# Sequence Variation in a Minibinder Against a LamG-like Domain

A helical tryptophan was the most distinctive residue of the site studied on the LamG-like jellyroll fold domain-containing protein from a Poribacteria bacterium. The site also included strands bearing lysine and arginine, and loops rich in small residues.

The target sequence was: MILWQHVFNPNYVGRGRIFMLNSKYVGYYIILSFLMICGYSISVHAQDKHTVLLYTFETGKGDTVKDHSGKGNDGKLMGTNWGAGKFRTGLEFAGNAKREFIEIPDSDTLDLVDGLTIEMWIYLNTPSTAGGTGATKESTYKFGPRSDSKVLHRMVTTEKAWGAAVVISNAELPLNTWVHIAGTYDSKSGDGIIYIDGKEDNKGTIGGKIVPNNDVLWIGRGAGPFLDGKIDEVRISNIARSRKEINQLMNLGIEGALSVTPKDKLASTWGNIKIRFIQ

The starting minibinder, 73 residues long, was: MAGELSEEEIRELYKEYLEKGPPILANYSPDSPKYQAILAIEQFVDNYPAPSDIDDEEAFKEFLEHLEEFLKR

Modelled complex:
């Protein structure tokens, strides 16, 4: 903030800054400030030790979904297409006819024993036939819309088998619109919580520690169902995140969209260059 | 497909699914009646989880009543 005043005042120029009193150097200073702000925001996401999977979907091409968590949980695209997301780029899934999904190899970082958070932006074209079309690791945890478009949050714990270990949302997700969903579980309290658009929707007591397994993780499908819709901005965490933490990620995606406005063509170019180097 | 299985066979699959979940699908051919029954069980259990005050027998009878509807999806 103070440095910008110095750019417009020649008495403060000269400490290795190349800015001068003419308009061509003012534009250079604005570009550098914009790049620093974008870089700072993105790097904060990659440094959280509790994040085990983080998909921004901003690569926008190829058959690999880059994991920005630092845990090495890149996903392989099984027929899905890049398209418009909630923020810039996301993935499109064409339902049971195409059977499209992301496959993530098993790793110890996906053994979410003491707790979890699964959160995403999701867009439903048609209802799912069963739960788990958000994220599913077979018979350890699954999360996503079911046939009435309520959200299913299911796991296996040391206290409850697959059939009994469930929380269901009160609200039904709307079709043909983006909605943010998150599911948390904390083995200390034994509570599972569902959040819709950053607000607690329902809570249930399950109890016990999550029982891990060696199956792959799927995004966009369960055992039977395949998503007909879109996904953007996925995070999986090895703790039960607070409502505040869930809202922080949800809002940060909004901030990213605001930094790439069409009317700022030059600034949009600057933001696109910065995002590519970070992604 | 449910018509090709006895009620006892469907009950055994239902109980196994409640305990073990979808990995039991690996035990059966995708074309088999048991495989299709397990998919119907998944769909029912995801949409109609048993209340804590109802035993497995009541949940199973409710599943049988809805089985034809789920097989048509």
């Amino acid at each position: 903030m103070i440095l910008w005043q110095h750019v417009f005042n020649p008495n403060y120029v000269g400490r290795g800054r190349i800015f001068m009193l003419n308009s061509k150097y003012v534009g250079y200073y604005i570009i550098l400030s914009f790049l620093m702000i974008c870089g700072y925001s993105i790097s904060v996401h990659a440094q959280d030790k509790h994040t085990v999977l983080l998909y921004t979907f901003e690569t926008g091409k190829g058959d690999t979904v880059k994991d920005h968590s630092g845990k090495g949980n890149d996903g392989k695209l099984m027929g899905t297409n890049w398209g418009a997301g909630k923020f810039r780029t996301g993935l499109e899934f064409a339902g049971n006819a195409k059977r499209e999904f992301i496959e993530i190899p098993d790793s110890d970082t996906l053994d979410l024993v003491d707790g979890l958070t699964i959160e995403m932006w999701i867009y439903l074209n048609t209802p799912s036939t069963a739960g788990g079309t958000g994220a599913t690791k077979e018979s350890t945890y699954k999360f996503g819309p079911r046939s009435d478009s309520k959200v299913l949050h299911r796991m296996v714990t040391t206290e409850k088998a697959w059939g009994a270990a469930v929380v269901i949302s009160n609200a039904e997700l709307p079709l043909n619109t983006w909605v943010h969903i998150a599911g948390t579980y904390d083995s200390k309290s034994g509570d599972g919580i569902i959040y819709i658009d950053g607000k607690e929707d329902n809570k249930g007591t399950i109890g016990g520690k999550i029982v891990p397994n060696n199956d792959v993780l799927w995004i966009g499908r369960g055992a039977g169902p395949f998503l007909d819709g879109k996904i953007d901005e996925v995070r999986i965490s090895n703790i039960a995140r607070s409502r505040k933490e869930i809202n922080q990620l949800m809002n940060l995606g909004i901030e990213g969209a605001l930094s790439v406005t069409p009317k700022d063509k030059l600034a949009s170019t600057w933001g696109n260059i910065k995002i590519r180097f970070i992604q | 497909m449910a018509g090709e299985l006895s009620e006892e066979e469907i009950r055994e699959l239902y109980k196994e699914y409640l305990e073990k979940g979808p990995p039991i699908l690996a035990n059966y051919s995708p074309d088999s009646p048991k495989y299709q029954a397990i998919l119907a069980i998944e769909q029912f259990v995801d949409n109609y989880p048993a209340p804590s005050d109802i035993d497995d027998e009541e949940a199973f009878k409710e599943f049988l009543e809805h089985l034809e509807e789920f097989l048509k999806r």

All structures and changes in binding came from computation, and none was measured. Each design carried mutations in the binder and was compared with the parent sequence, meaning the best design up to that point.

## 1. Positions 20 and 47

Lysine 20 to leucine was paired with asparagine 47 to tyrosine. The Lys20 backbone, in helix 1, had hydrogen-bonded to target Ser139, and Asn47, in helix 3, to target Ser147. Predicted affinity was far lower, and the parent sequence was kept. No reliable binding position emerged. Tyrosine may have been too large for the polar contact, although the mutations were not separated.

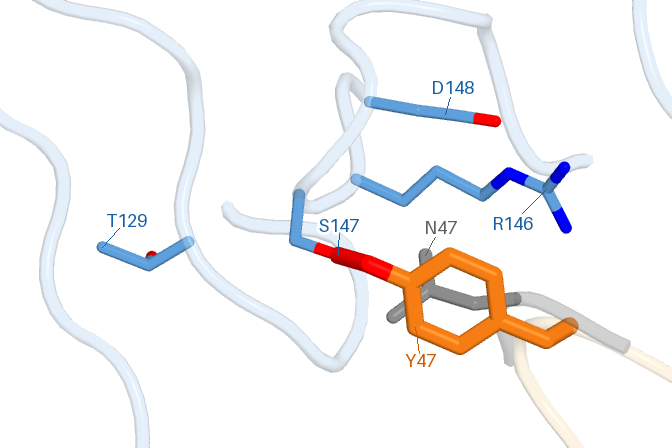
Asparagine 47 to tyrosine, with the old side chain gray, the new one orange, and target Thr129, Arg146, Ser147 and Asp148 blue. Throughout, dashed lines are the polar contacts of just the one model drawn; the description keeps to bonds found in a majority of the models.

## 2. Positions 17 and 42

This design combined tyrosine 17 to phenylalanine with glutamate 42 to leucine. Tyr17, in helix 1, had rested against target Trp162 and hydrogen-bonded to it. Glu42, in helix 3, had contacted the target's Ala130, formed a salt bridge with its Lys142 and hydrogen-bonded to its Gly224 backbone. The modelled interface deteriorated sharply, leaving no dependable arrangement, and both mutations were dropped. Each removed a polar bonding group, which probably mattered.

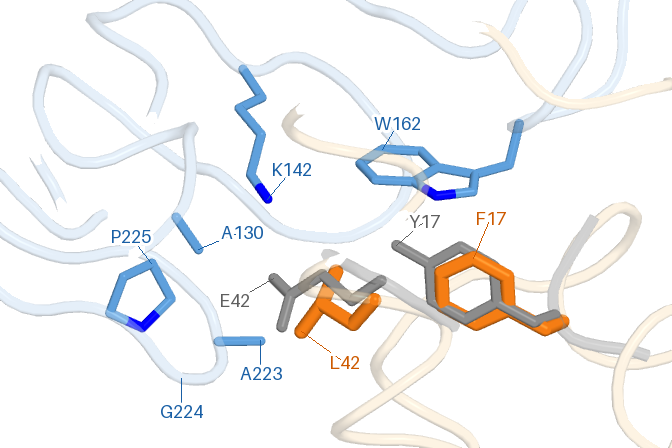
Glutamate 42 to leucine and tyrosine 17 to phenylalanine, with target Lys142, Trp162 and Gly224.

## 3. Position 17

Tyrosine 17 to phenylalanine was then tested alone, preserving the ring that had met target Trp162. The result was a far poorer predicted binder, uncertain in its placement, and was not retained. Since only the hydroxyl was removed, hydrogen bonding appeared to matter beyond aromatic packing.

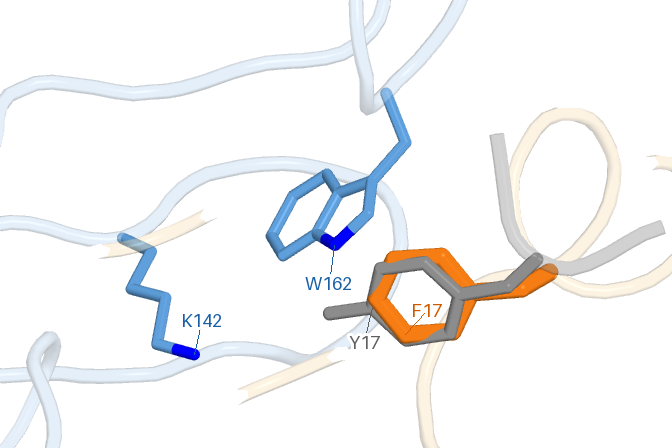
Tyrosine 17 to phenylalanine, beside target Lys142 and Trp162.

## 4. Positions 42 and 47

Glutamate 42 to phenylalanine and asparagine 47 to tyrosine replaced the partners of target Lys142 and Ser147, respectively. Predicted affinity fell steeply, and the parent sequence stood. The new contacts could not be established, but bulky rings plausibly suited this charged, polar surface poorly.

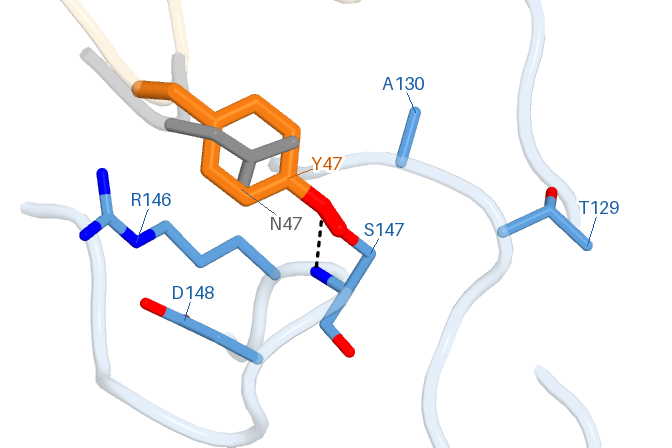
Asparagine 47 to tyrosine, near target Thr129, Arg146 and Ser147.

## 5. Positions 17 and 22

Tyrosine 17 to tryptophan accompanied proline 22 to serine. Both original residues had lain against target Trp162, and Pro22, in helix 2, also met target Ala223. The modelled interface deteriorated greatly, and the design was set aside without a well-defined complex. Either the larger indole or the loss of proline's rigid, nonpolar ring could have disturbed the fit.

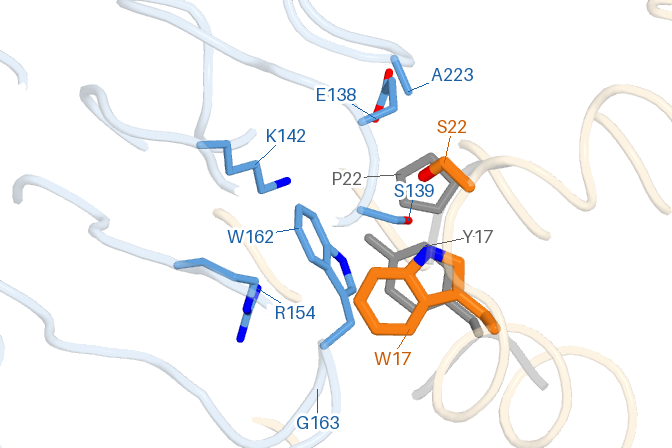
Proline 22 to serine and tyrosine 17 to tryptophan, overlaid on the parent's pose, with target Trp162 and Ala223.

## 6. Positions 18 and 20

In helix 1, leucine 18 to glycine was combined with lysine 20 to arginine. The original backbones had hydrogen-bonded to target Gly163 and Ser139, respectively. This was a much poorer predicted binder and went no further. Its docking was unresolved, though flexible glycine may have loosened the helix presenting those backbone groups.

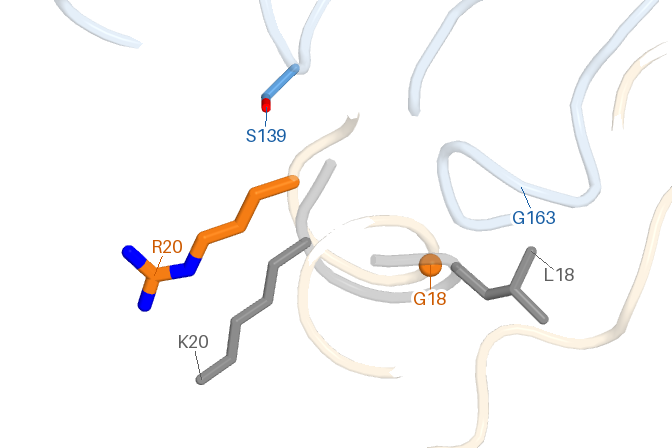
Lysine 20 to arginine and leucine 18 to glycine, with target Ser139 and Gly163.

## 7. Positions 45 and 47

Helix 3 received valine 45 to alanine and asparagine 47 to histidine. The Val45 backbone had hydrogen-bonded to target Arg154, and Asn47 to target Ser147. Predicted affinity was much lower, so neither was kept. No trustworthy geometry resulted; histidine perhaps failed to reproduce the amide's bonds, or alanine supported the helix less well through packing.

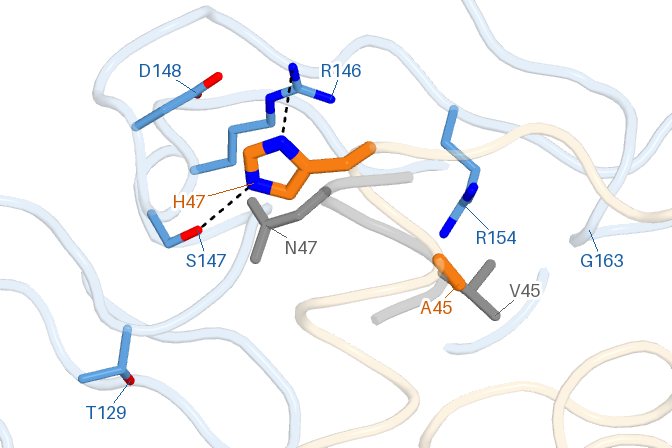
Asparagine 47 to histidine and valine 45 to alanine, with target Ser147 and Arg154.

## 8. Positions 48 and 73

Tyrosine 48 to phenylalanine and arginine 73 to histidine both lay in binder loops. Tyr48 had only grazed target Arg146, and Arg73 had no persistent partner on the target. The modelled interface deteriorated severely, and the design was discarded. It could not be placed reliably, and the sparse original contacts did not explain the loss.

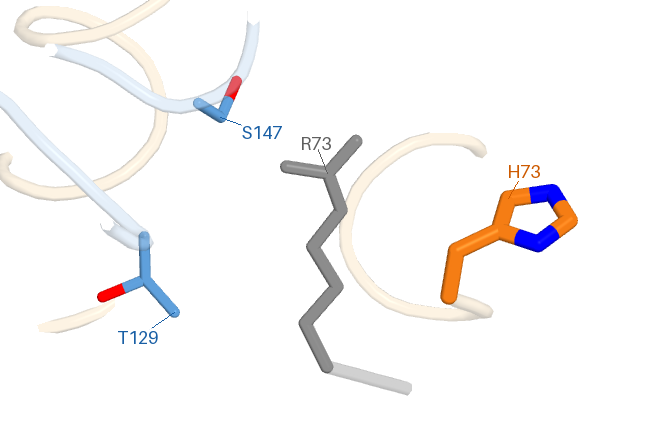
Arginine 73 to histidine, superimposed on the parent's pose, with target Thr129 and Ser147.

## 9. Position 18

Leucine 18 to valine altered a residue that had bonded to target Gly163, backbone to backbone. A far poorer predicted binder resulted, with no settled orientation, and leucine was retained. Valine branches close to the backbone and is less suited to helices, so it may have distorted the local structure.

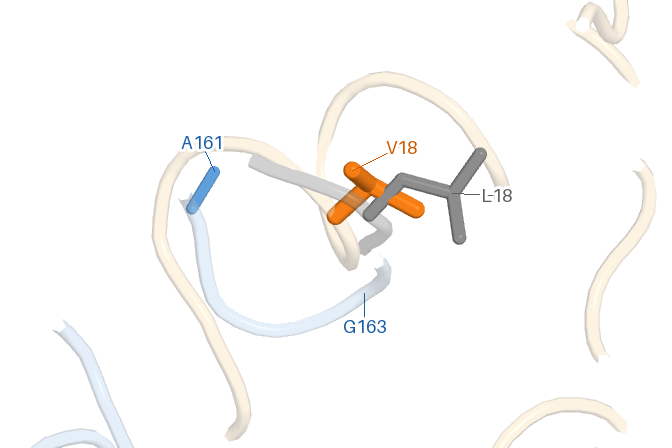
Leucine 18 to valine, overlaid on the parent's pose, with target Ala161 and Gly163.

## 10. Positions 18 and 22

Leucine 18 to alanine and proline 22 to asparagine changed the partner of target Gly163 and the ring lying against target Trp162 and Ala223. Predicted affinity dropped sharply, and the parent sequence remained. The contacts were indeterminate. Because alanine favors helices, lost leucine bulk or proline packing seemed likelier than poor helix propensity at position 18.

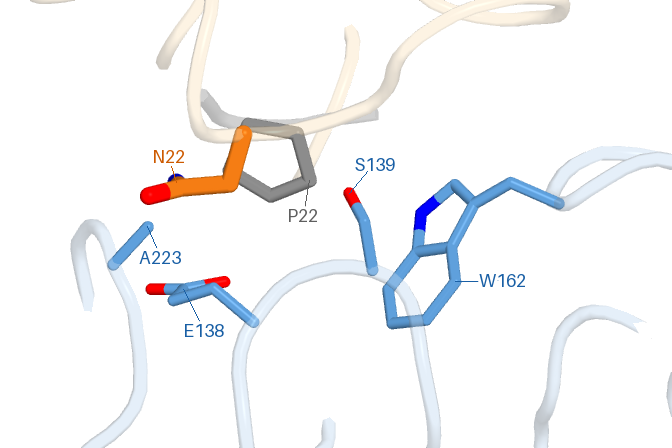
Proline 22 to asparagine, placed on the parent's pose, with target Trp162 and Ala223.

## 11. Positions 17 and 43

Tyrosine 17 to phenylalanine was joined by glutamine 43 to methionine. Tyr17 had engaged target Trp162, while Gln43, in helix 3, had brushed target Thr129 and Ala130. Predicted affinity was lower, and the design was not adopted. Its placement was uncertain, but the loss was milder than with phenylalanine alone, suggesting some compensation by methionine.

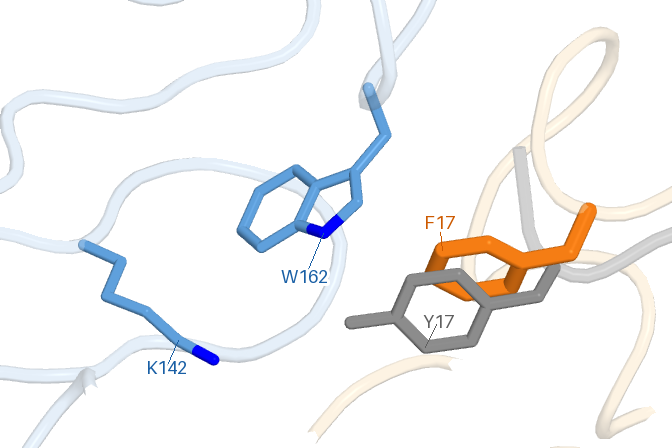
Tyrosine 17 to phenylalanine, with target Lys142 and Trp162.

## 12. Positions 42 and 47

Glutamate 42 to isoleucine and asparagine 47 to leucine put aliphatic groups in place of the partners of target Lys142 and Ser147. The modelled interface deteriorated greatly, and both were rejected. No credible complex emerged. As with the aromatic pair, losing the carboxylate and amide offered the simplest explanation.

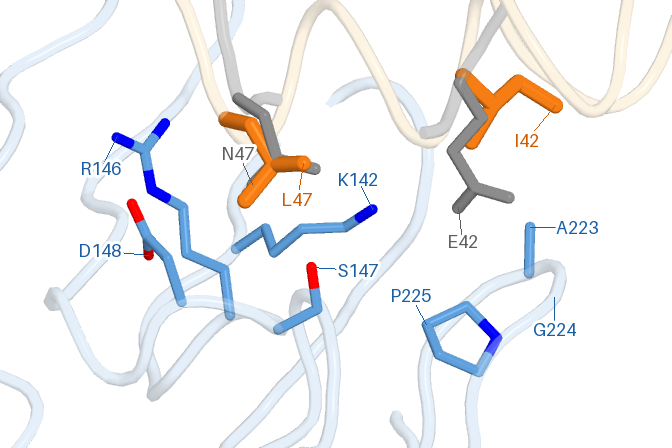
Asparagine 47 to leucine and glutamate 42 to isoleucine, with target Lys142, Ser147 and Gly224.

## 13. Position 46

Aspartate 46 to isoleucine lay in helix 3. Asp46 had formed salt bridges with target Lys142 and Arg154 and nestled against target Ala130 and Leu152. It also hydrogen-bonded to the target's Gly131 backbone and, through its own backbone, to target Arg146. Predicted affinity was far lower, and aspartate stayed. The binding mode was undefined, probably because isoleucine could not balance the positive charges there.

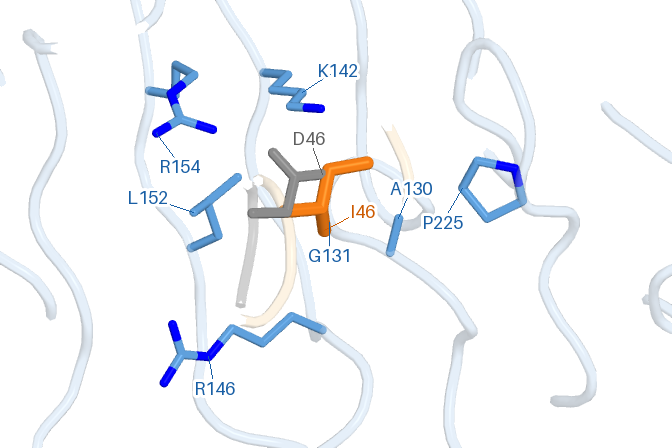
Aspartate 46 to isoleucine, overlaid on the parent's pose, with target Gly131, Lys142 and Arg154.

## 14. Position 49

Proline 49 to tyrosine changed a loop residue that had rested on target Val166. The modelled interface improved greatly, and this design became the parent sequence. Tyr49 only skimmed target Gly163, but binder Glu42 gained packing against target Ala223 and a hydrogen bond to its backbone. The benefit therefore seemed indirect, perhaps reflecting a loop adjustment that suited this sequence.

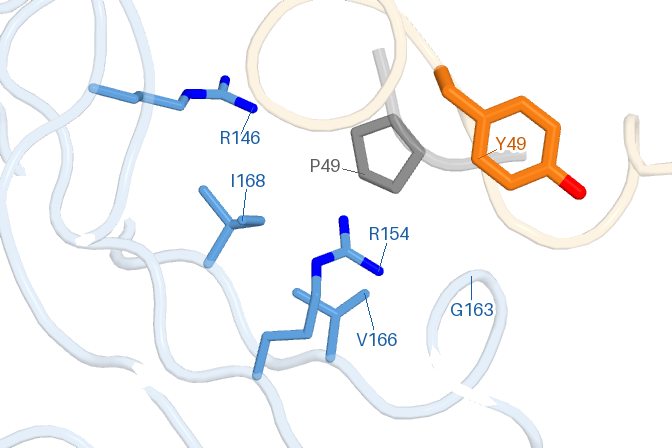
Proline 49 to tyrosine, with target Gly163, Val166 and Ile168.

## 15. Positions 19 and 46

Glutamate 19 to serine was paired with aspartate 46 to glutamate. Glu19, in helix 1, had lightly contacted target Ala161 and Trp162, whereas Asp46 had bridged target Lys142 and Arg154. The design was a much poorer predicted binder and was not carried forward. Its contacts were unresolved. Glutamate kept the charge at position 46 but may have been too long, although serine could also have contributed.

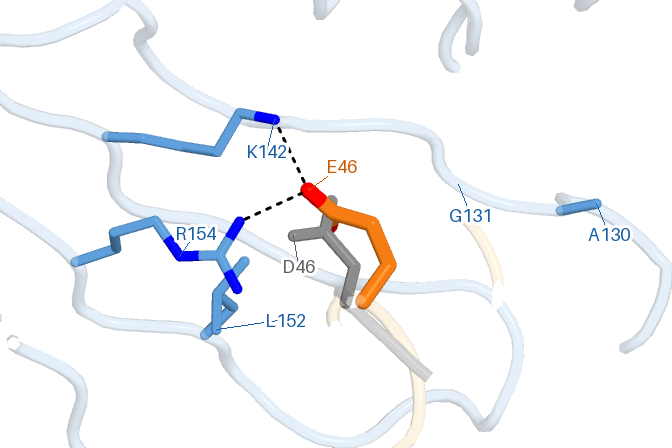
Aspartate 46 to glutamate, with target Gly131, Lys142 and Arg154.

## 16. Positions 26 and 43

Alanine 26 to lysine accompanied glutamine 43 to glutamate. Ala26, in helix 2, had made no lasting target contact, and Gln43 had brushed target Thr129 and Ala130. Predicted affinity was higher, and both mutations entered the parent sequence. Lys26 just reached target Asp215, while Glu43 kept the same marginal contacts. Attraction between lysine and aspartate was a plausible cause, but neither mutation was tested alone.

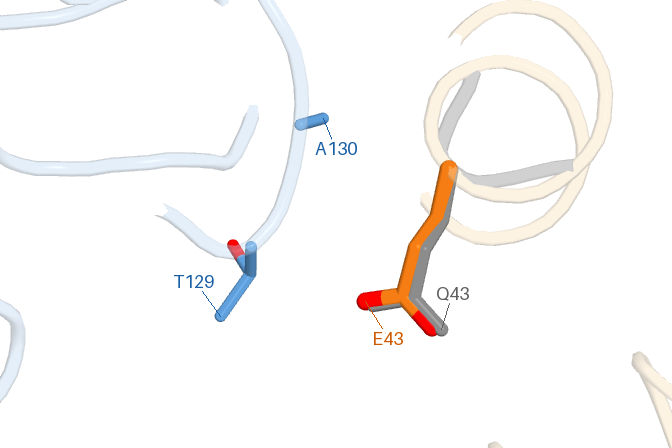
Glutamine 43 to glutamate, beside target Thr129 and Ala130.

## 17. Positions 23 and 49

Proline 23 to glycine was combined with the reversion of tyrosine 49 to proline. Pro23, in helix 2, had initially met target Glu138 and Ser139 but had no consistent contact in the parent sequence; Tyr49 had skimmed target Gly163. The modelled interface improved, and both mutations were kept. The Gly23 backbone hydrogen-bonded to target Ser139, Pro49 grazed target Arg146 and Ile168, and binder Pro51 settled against target Val166. Glycine may have allowed a closer approach, though its contribution was not isolated. Tyr49 appeared dispensable in this background.

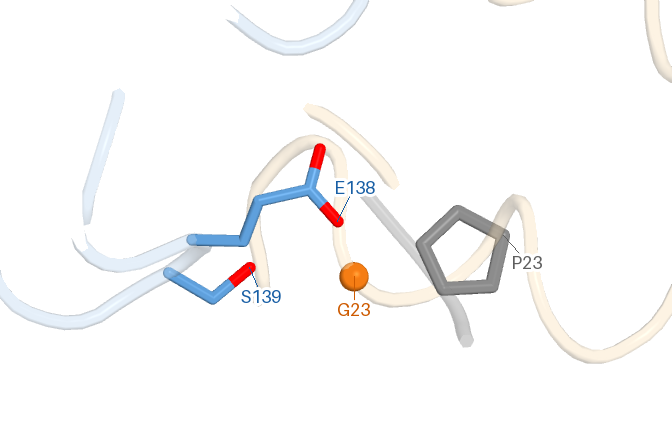
Proline 23 to glycine, beside target Glu138 and Ser139.

## What the predictions favored

Design 17 ranked highest and was a far better predicted binder than the start, from which it differed by Gly23, Lys26 and Glu43.

Its sequence was: MAGELSEEEIRELYKEYLEKGPGILKNYSPDSPKYQAILAIEEFVDNYPAPSDIDDEEAFKEFLEHLEEFLKR

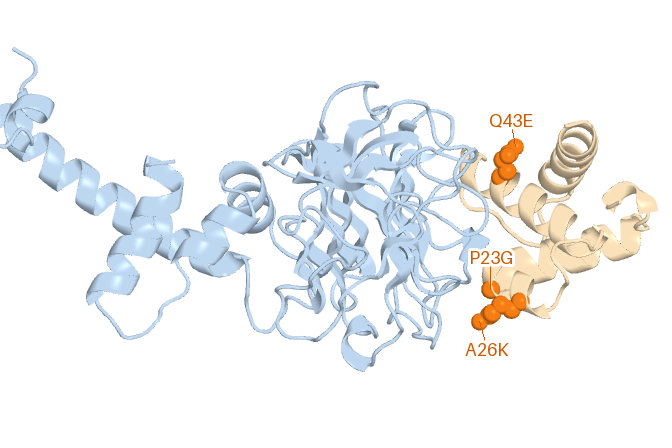
The whole final complex, with the target pale blue, the binder pale orange and side chains differing from the start as orange spheres.

Around target Trp162, the predictions favored a hydroxyl-bearing ring at binder Tyr17 and a compact, rigid one at Pro22. Backbone hydrogen bonds extended this patch, from binder Leu18 to target Trp162 and Gly163, from binder Ser52 to target Gly163, and from binder Lys20 and Gly23 to target Ser139. Leucine was preferred at position 18 even though its bonds came from the backbone.

On helix 3, the predictions favored carboxylates, with Glu42 facing target Lys142 and the shorter Asp46 bridging target Lys142 and Arg154. The small amide Asn47 suited target Ser147 and Thr129. Elsewhere in the best model, binder Lys26 formed a salt bridge with target Asp215, and binder Pro51 supplied nonpolar contact with target Ala164 and Val166.

Binder positions 23, 26, 43 and 49, whose contacts were light or variable, accommodated change. The predictions disfavored removing the Tyr17 hydroxyl, shrinking Leu18 or making Asp46 hydrophobic. On the less direct evidence of paired mutations, they also argued against replacing Pro22, lengthening Asp46, or placing hydrophobic or aromatic side chains at positions 42 and 47.